Review of a minibinder against the Pseudomonas DUF1652 domain-containing protein

Target sequence: MISFLELRHILETSFLPTCCICEVDVNQILTIRLISPTTHEVELTVTGIDAQSLTSSRAMARLVMEIKEEARSQASQPVKPYQRKIT

Starting binder: GSEEEEEEFDREVEEVVKEIAKNPELAKEFEERIEEVPESLREYVKFAIVANYDMVKNGEGYSGEEAVEFVLRALRILVERLKKQ

The predicted pose of the binder on its target:
Amino acid sequence: MISFLELRHILETSFLPTCCICEVDVNQILTIRLISPTTHEVELTVTGIDAQSLTSSRAMARLVMEIKEEARSQASQPVKPYQRKIT
Amino acid sequence: GSEEEEEEFDREVEEVVKEIAKNPELAKEFEERIEEVPESLREYVKFAIVANYDMVKNGEGYSGEEAVEFVLRALRILVERLKKQ
């Protein structure tokens, strides 16, 4: 229903003012990078997202909320990449 | 867990709608921009609006009015990107 290009646009605007770069590989796996608008450093990298699992607005909502919670959690810890487990 | 977050998110959707309604000119512009979104994408776009509102209001300390104005700018960006594909 939704194309990956449309999904990318929606995801990238869902984290403003935080910059979001959404990339998809040949296996339909998304990588999302959140970049601070003030420091220009990567605050969070999320990998291993199955783009085909994002078939509804509620599935996208779960992903966005999960990423927001992880970003808040990392603000209280040393910065390191986060990788979502593949199941 | 995530079901509870989805229900809280649904209540946040209602909060955003009420905040937008406080300013009829902003409400009119939101309606016009959403009409430019293909119907199949409108639920996704409403979600993006709510996520942006939450991020600036609860994460950056914006007032409700400031948050609504910000998410309107984000909606304009999204509509422009959708048109260019």

All structures and changes in binding described here are predictions, not measurements.

1. The first round makes E6D in binder helix 1, where the glutamate only grazes target R58. The mutation raises predicted affinity and enters the working design. D6 rests against target R58, makes a backbone hydrogen bond with it, and forms salt bridges with R58 and R62. The shorter side chain probably holds its charge in a better place between the arginines.

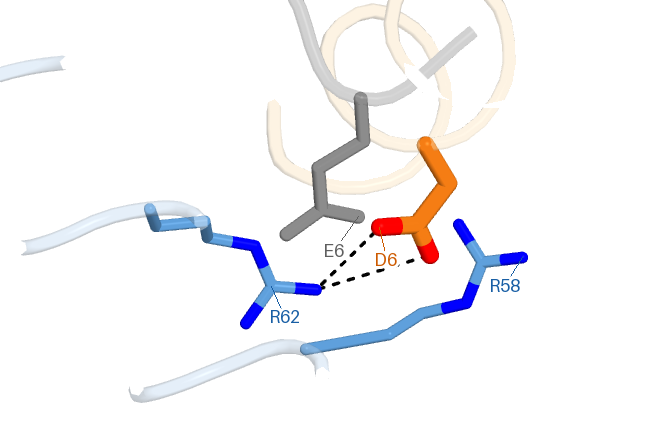
E6D beside target R58 and R62, with the old side chain gray, the new one orange and target residues blue. Dashes in these pictures mark polar contacts in a single prediction; the text follows the consensus of the predictions, so the two can differ.

2. E12P, E43W, N58S and R81M come together. Binder E12, E43 and N58 brush target M65, S57 and R72 respectively, while R81 lies against target H9 and T13. Predicted binding worsens sharply, and the set is dropped. No reliable bound arrangement emerges. Proline may disrupt helix 1, but its effect cannot be separated from the others.

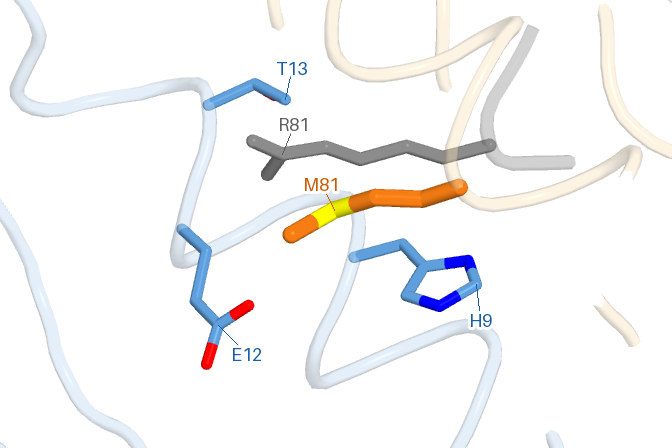
R81M with target H9, E12 and T13.

3. D54W replaces a helix 3 aspartate that forms salt bridges with target K68 and R72. Predicted affinity is compromised, so D54 stays. The tryptophan finds no lasting partner, although binder V45 gains contact with target I10. Losing the charge pairing is the likely cost.

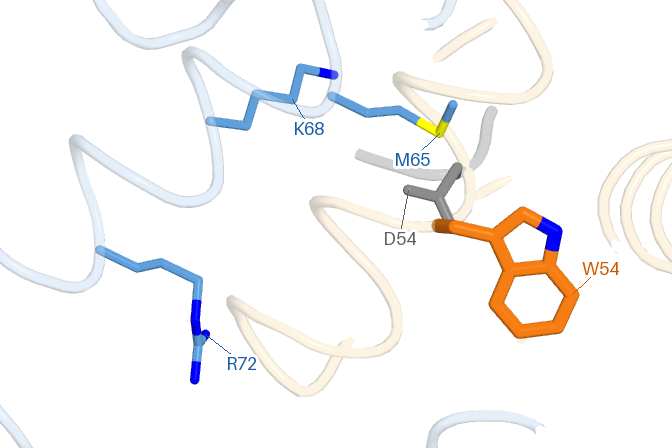
D54W with target M65, K68 and R72.

4. Y44W changes a helix 3 tyrosine that sits among target I2, I10, S56, S57 and M60. After this mutation, the binder is predicted to bind much more tightly, and W44 is kept. It touches target I2, L7, T55, S56, S57 and M60, while binder V45 picks up target I10. The larger indole ring probably fills this partly hydrophobic pocket more completely.

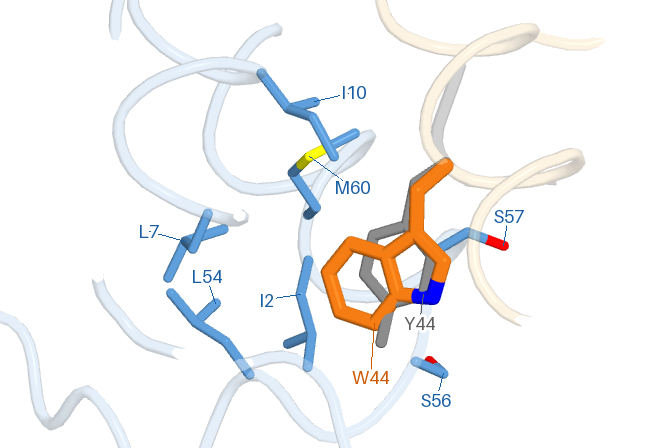
Y44W among target I2, L7, I10, L54, S56, S57 and M60.

5. S40R alters a helix 3 serine with no stable target contact. Relative to the working design, the result is a better predicted binder, and it is carried forward. R40 hydrogen bonds to the backbone of target M1 and forms a salt bridge with target E6. The gain may come from these contacts, or simply from replacing serine with a longer residue better suited to a helix.

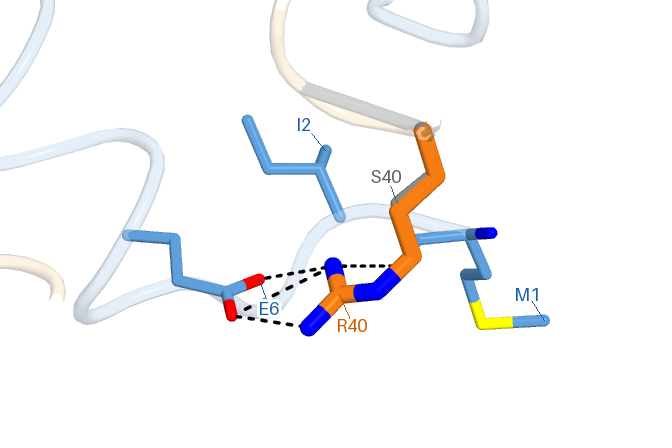
S40R with target M1, I2 and E6.

6. A51S adds a hydroxyl to a helix 3 residue in marginal contact with target S14, V64 and K68. The prediction places it level with the working design, and it is not adopted here. S51 sits against target S14 and hydrogen bonds to that residue's backbone and to K68. These bonds may only repay the cost of taking the hydroxyl out of water.

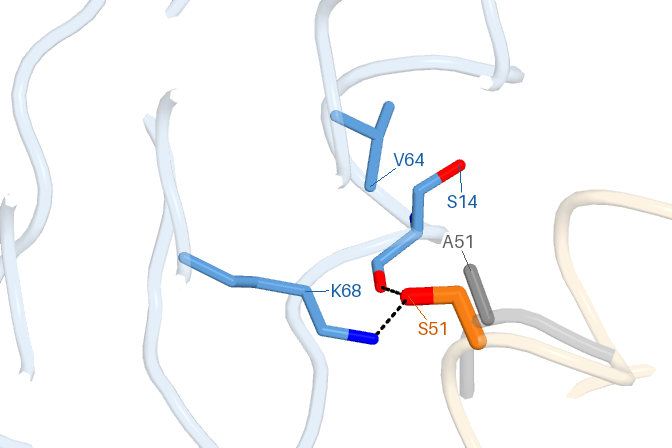
A51S with target S14, V64 and K68.

7. This round combines E5Y, F9A, I34L and A51S. In helix 1, E5 lies near the like-charged target E66, and F9 leans on target A61 and M65. Binder I34, in helix 2, has no lasting contact, and A51 skims target S14, V64 and K68. The set raises predicted affinity, and all four mutations are kept. Y5 lies along target R62, M65 and E66 and hydrogen bonds to E69. A9 retains target M65, L34 stays off the interface, and S51 repeats its earlier bonds. Relief of charge repulsion is a plausible contributor, but only A51S has been tested alone, and it was neutral.

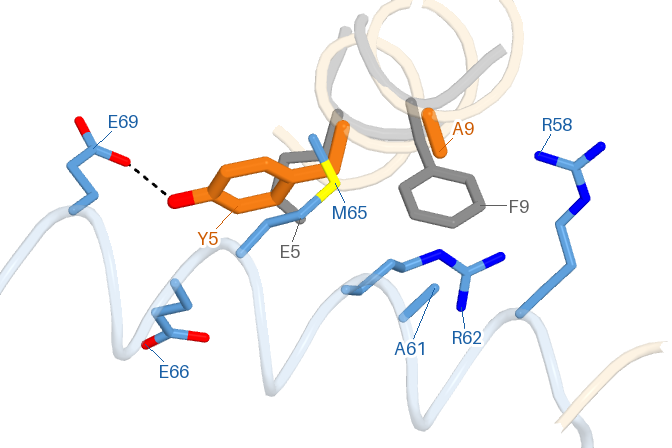
E5Y and F9A with target R58, A61, R62, M65, E66 and E69.

8. R40Q removes the arginine that engages target E6 and the M1 backbone. Predicted binding holds, and the working design keeps R40. Q40 makes no persistent contact, so the arginine's bonds appear dispensable in this design. Glutamine and arginine both favor helices more than serine does, which could reconcile this result with round 5.

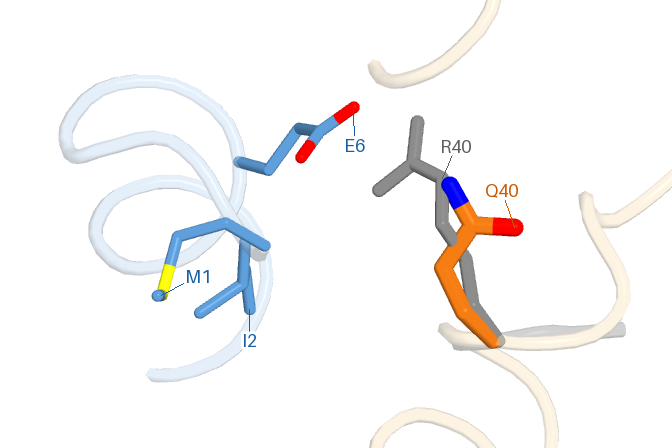
R40Q with target M1, I2 and E6.

9. Y5M and D10E in helix 1 accompany F70D and L78K in helix 4. Beforehand, Y5 touches target R62, M65, E66 and E69, D10 pairs with target R58, F70 covers target L16 and P17, and L78 meets target H9, I10 and T13. Predicted affinity is severely compromised, and none is kept. M5 retains only target E66, E10 preserves the salt bridge, and D70 loses contact. K78 touches only target T13, with hydrogen bonds. Putting charges in place of hydrophobic packing probably hurts, though no mutation is isolated.

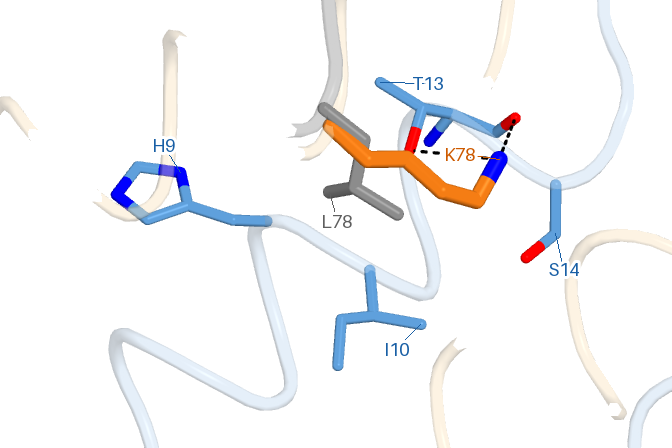
L78K with target H9, I10, T13 and S14.

10. L41M, W44L and A48D in helix 3 come with R81Y in helix 4. L41 contacts target I2 and E6, W44 fills its pocket, A48 abuts target S14, and R81 engages target H9 and T13. After these mutations, the binder is expected to bind far more loosely, and they are discarded. The modelled complex is too uncertain to assign contacts. Shrinking W44 and crowding a charge against the target at binder position 48 are both possible causes.

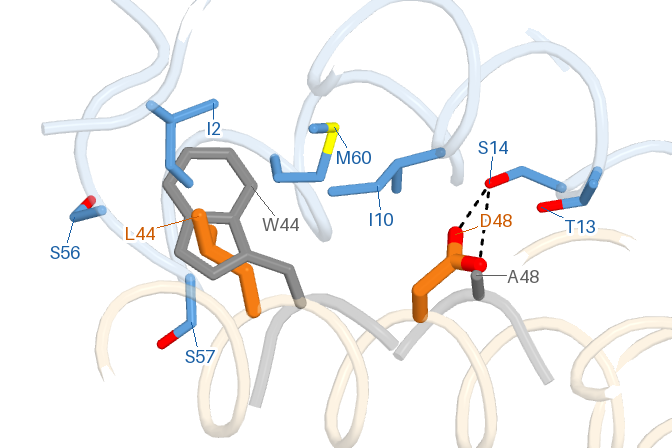
W44L and A48D with target I2, I10, T13, S14, S56, S57 and M60.

11. D10Q neutralizes the helix 1 aspartate paired with target R58. Relative to the working design, it makes a poorer predicted binder, so D10 remains. Q10 has no stable partner, binder S2 leaves target R62, and binder Y5 loses target E66 and E69. The salt bridge may help seat this whole stretch of helix.

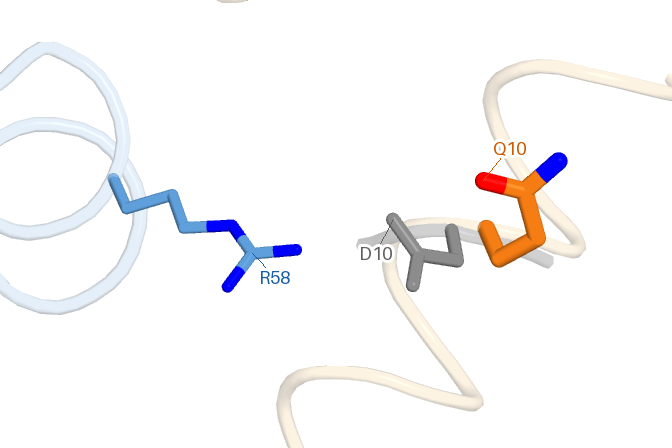
D10Q with target R58.

12. N52A trims a helix 3 asparagine that hydrogen bonds to the backbone of target T13 and L16. Its computed binding is level with the working design, which retains N52. A52 only brushes target T13, S14 and L16, but binder V45 and A48 gain contact with target I10, and A48 with target T13. Closer packing nearby may offset the lost bonds.

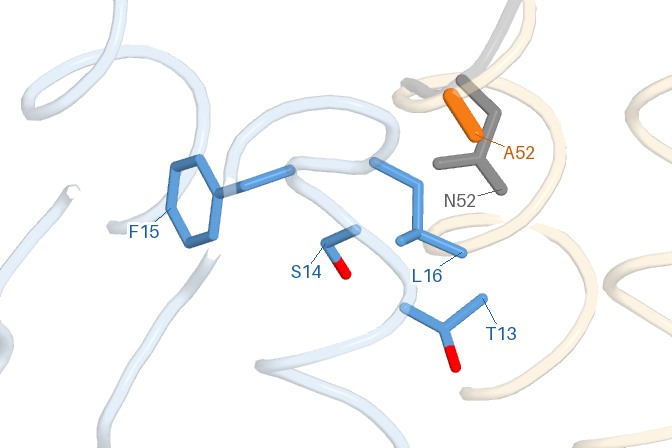
N52A with target T13, S14, F15 and L16.

13. F47Q replaces a helix 3 ring that rests on target S57, R58 and A61. It lowers predicted affinity and is set aside. Q47 keeps target S57 and A61 but loses R58, and the same helix 1 contacts disappear as in round 11. A flexible, polar amide seems a poor substitute for the broad ring, which may also support helix 1.

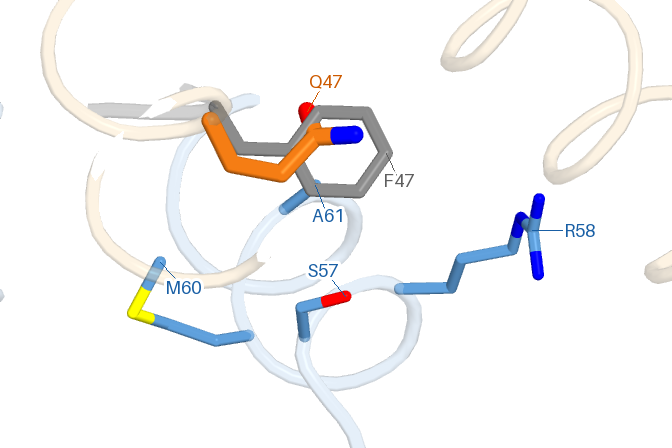
F47Q with target S57, R58, M60 and A61.

14. Y5K exchanges the tyrosine that lies along target R62, M65 and E66 and bonds to E69. Modelled binding holds, and Y5 stays in the working design. K5 covers the same residues and forms a salt bridge with target E69. An aromatic ring therefore seems unnecessary here, since lysine's long hydrocarbon stem and charged tip can do similar work.

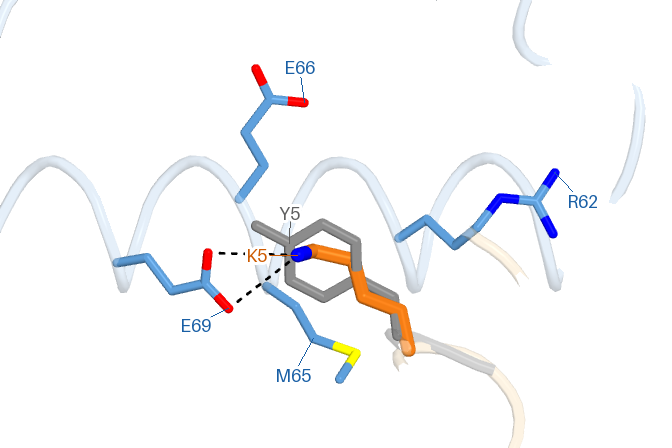
Y5K with target R62, M65, E66 and E69.

15. E8K, V45A, N52I and F70N span helices 1, 3 and 4. E8 touches target M65, V45 grazes target I10, N52 bonds to the target backbone at T13 and L16, and F70 covers target L16 and P17. Predicted affinity is compromised, and the set is dropped. K8 still meets target M65 and I52 rests on target T13 and S14, but A45 and N70 have no lasting contacts, and binder V56 loses target P17. Uncovering target L16 and P17 is a plausible cause, shared with round 9, though neither round isolates it.

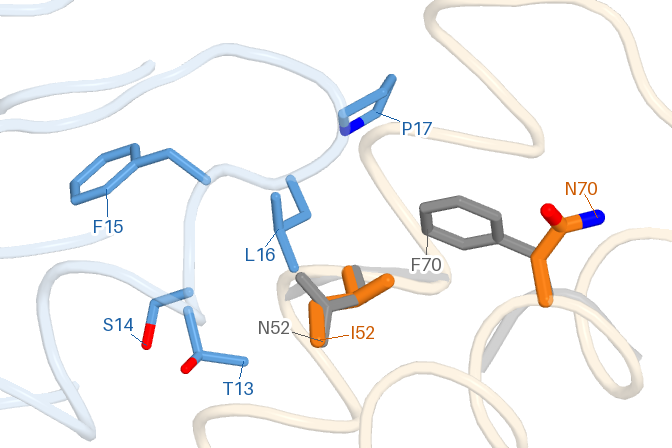
N52I and F70N with target T13, S14, F15, L16 and P17.

16. R40K, L41R and F47H in helix 3 join L78Q in helix 4. R40 engages target M1 and E6, L41 meets target I2 and E6, F47 lies on target S57, R58 and A61, and L78 on target H9, I10 and T13. The prediction places this variant far below the working design, which stands. With no dependable bound structure, contacts cannot explain the result. Making three hydrophobic interface residues more polar may be responsible.

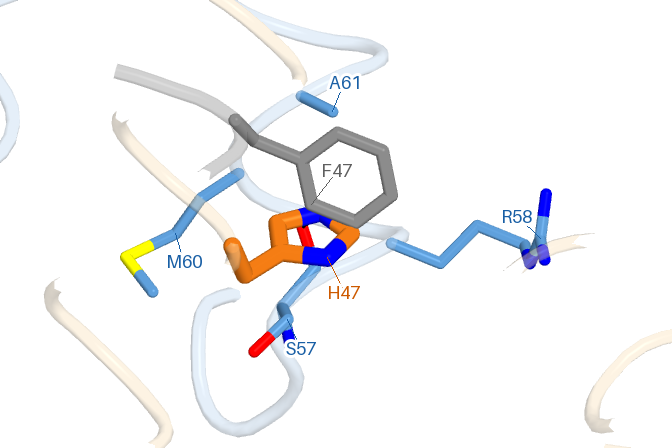
F47H with target S57, R58, M60 and A61.

The best design overall comes from round 7 and carries E5Y, E6D, F9A, I34L, S40R, Y44W and A51S. It is predicted to bind far better than the starting binder, with a confidently modelled interface.

Final binder: GSEEYDEEADREVEEVVKEIAKNPELAKEFEERLEEVPERLREWVKFAIVSNYDMVKNGEGYSGEEAVEFVLRALRILVERLKKQ

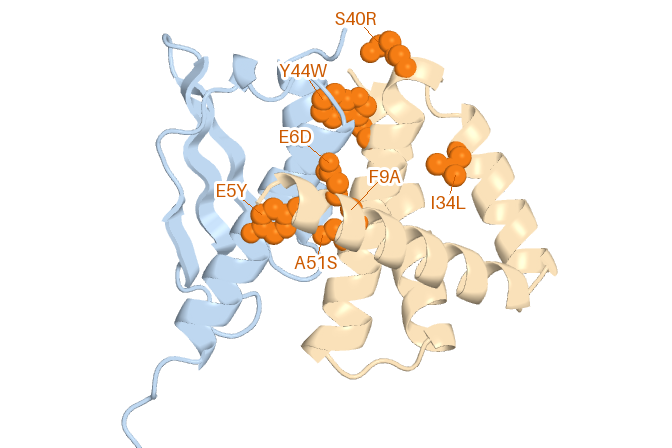
The final complex, with the target pale blue, the binder pale orange and the side chains that differ from the start as orange spheres.

Against this target, the predictions favor an aromatic core on binder helix 3. Tryptophan at position 44, in the pocket around target I2, L7, I10 and M60, gives the largest predicted gain from a single mutation, and phenylalanine at 47 outperforms glutamine. They also favor acidic residues facing the target's basic ones: binder D6 and D10 at target R58 and R62, and binder D54 at target K68 and R72. Hydrophobic side chains at binder positions 41, 70 and 78 look worth keeping, although that evidence comes only from combined mutations.

Other binder positions allow more freedom. Position 5 accepts tyrosine or lysine beside target E66 and E69, position 40 arginine or glutamine, 51 alanine or serine, and 52 asparagine or alanine, so an extra hydrogen bond need not improve predicted binding. The predictions argue against removing the charges at 10 and 54 or making the hydrophobic contacts polar. More tentatively, they also disfavor shrinking W44, placing a charge at 48 or putting proline in helix 1.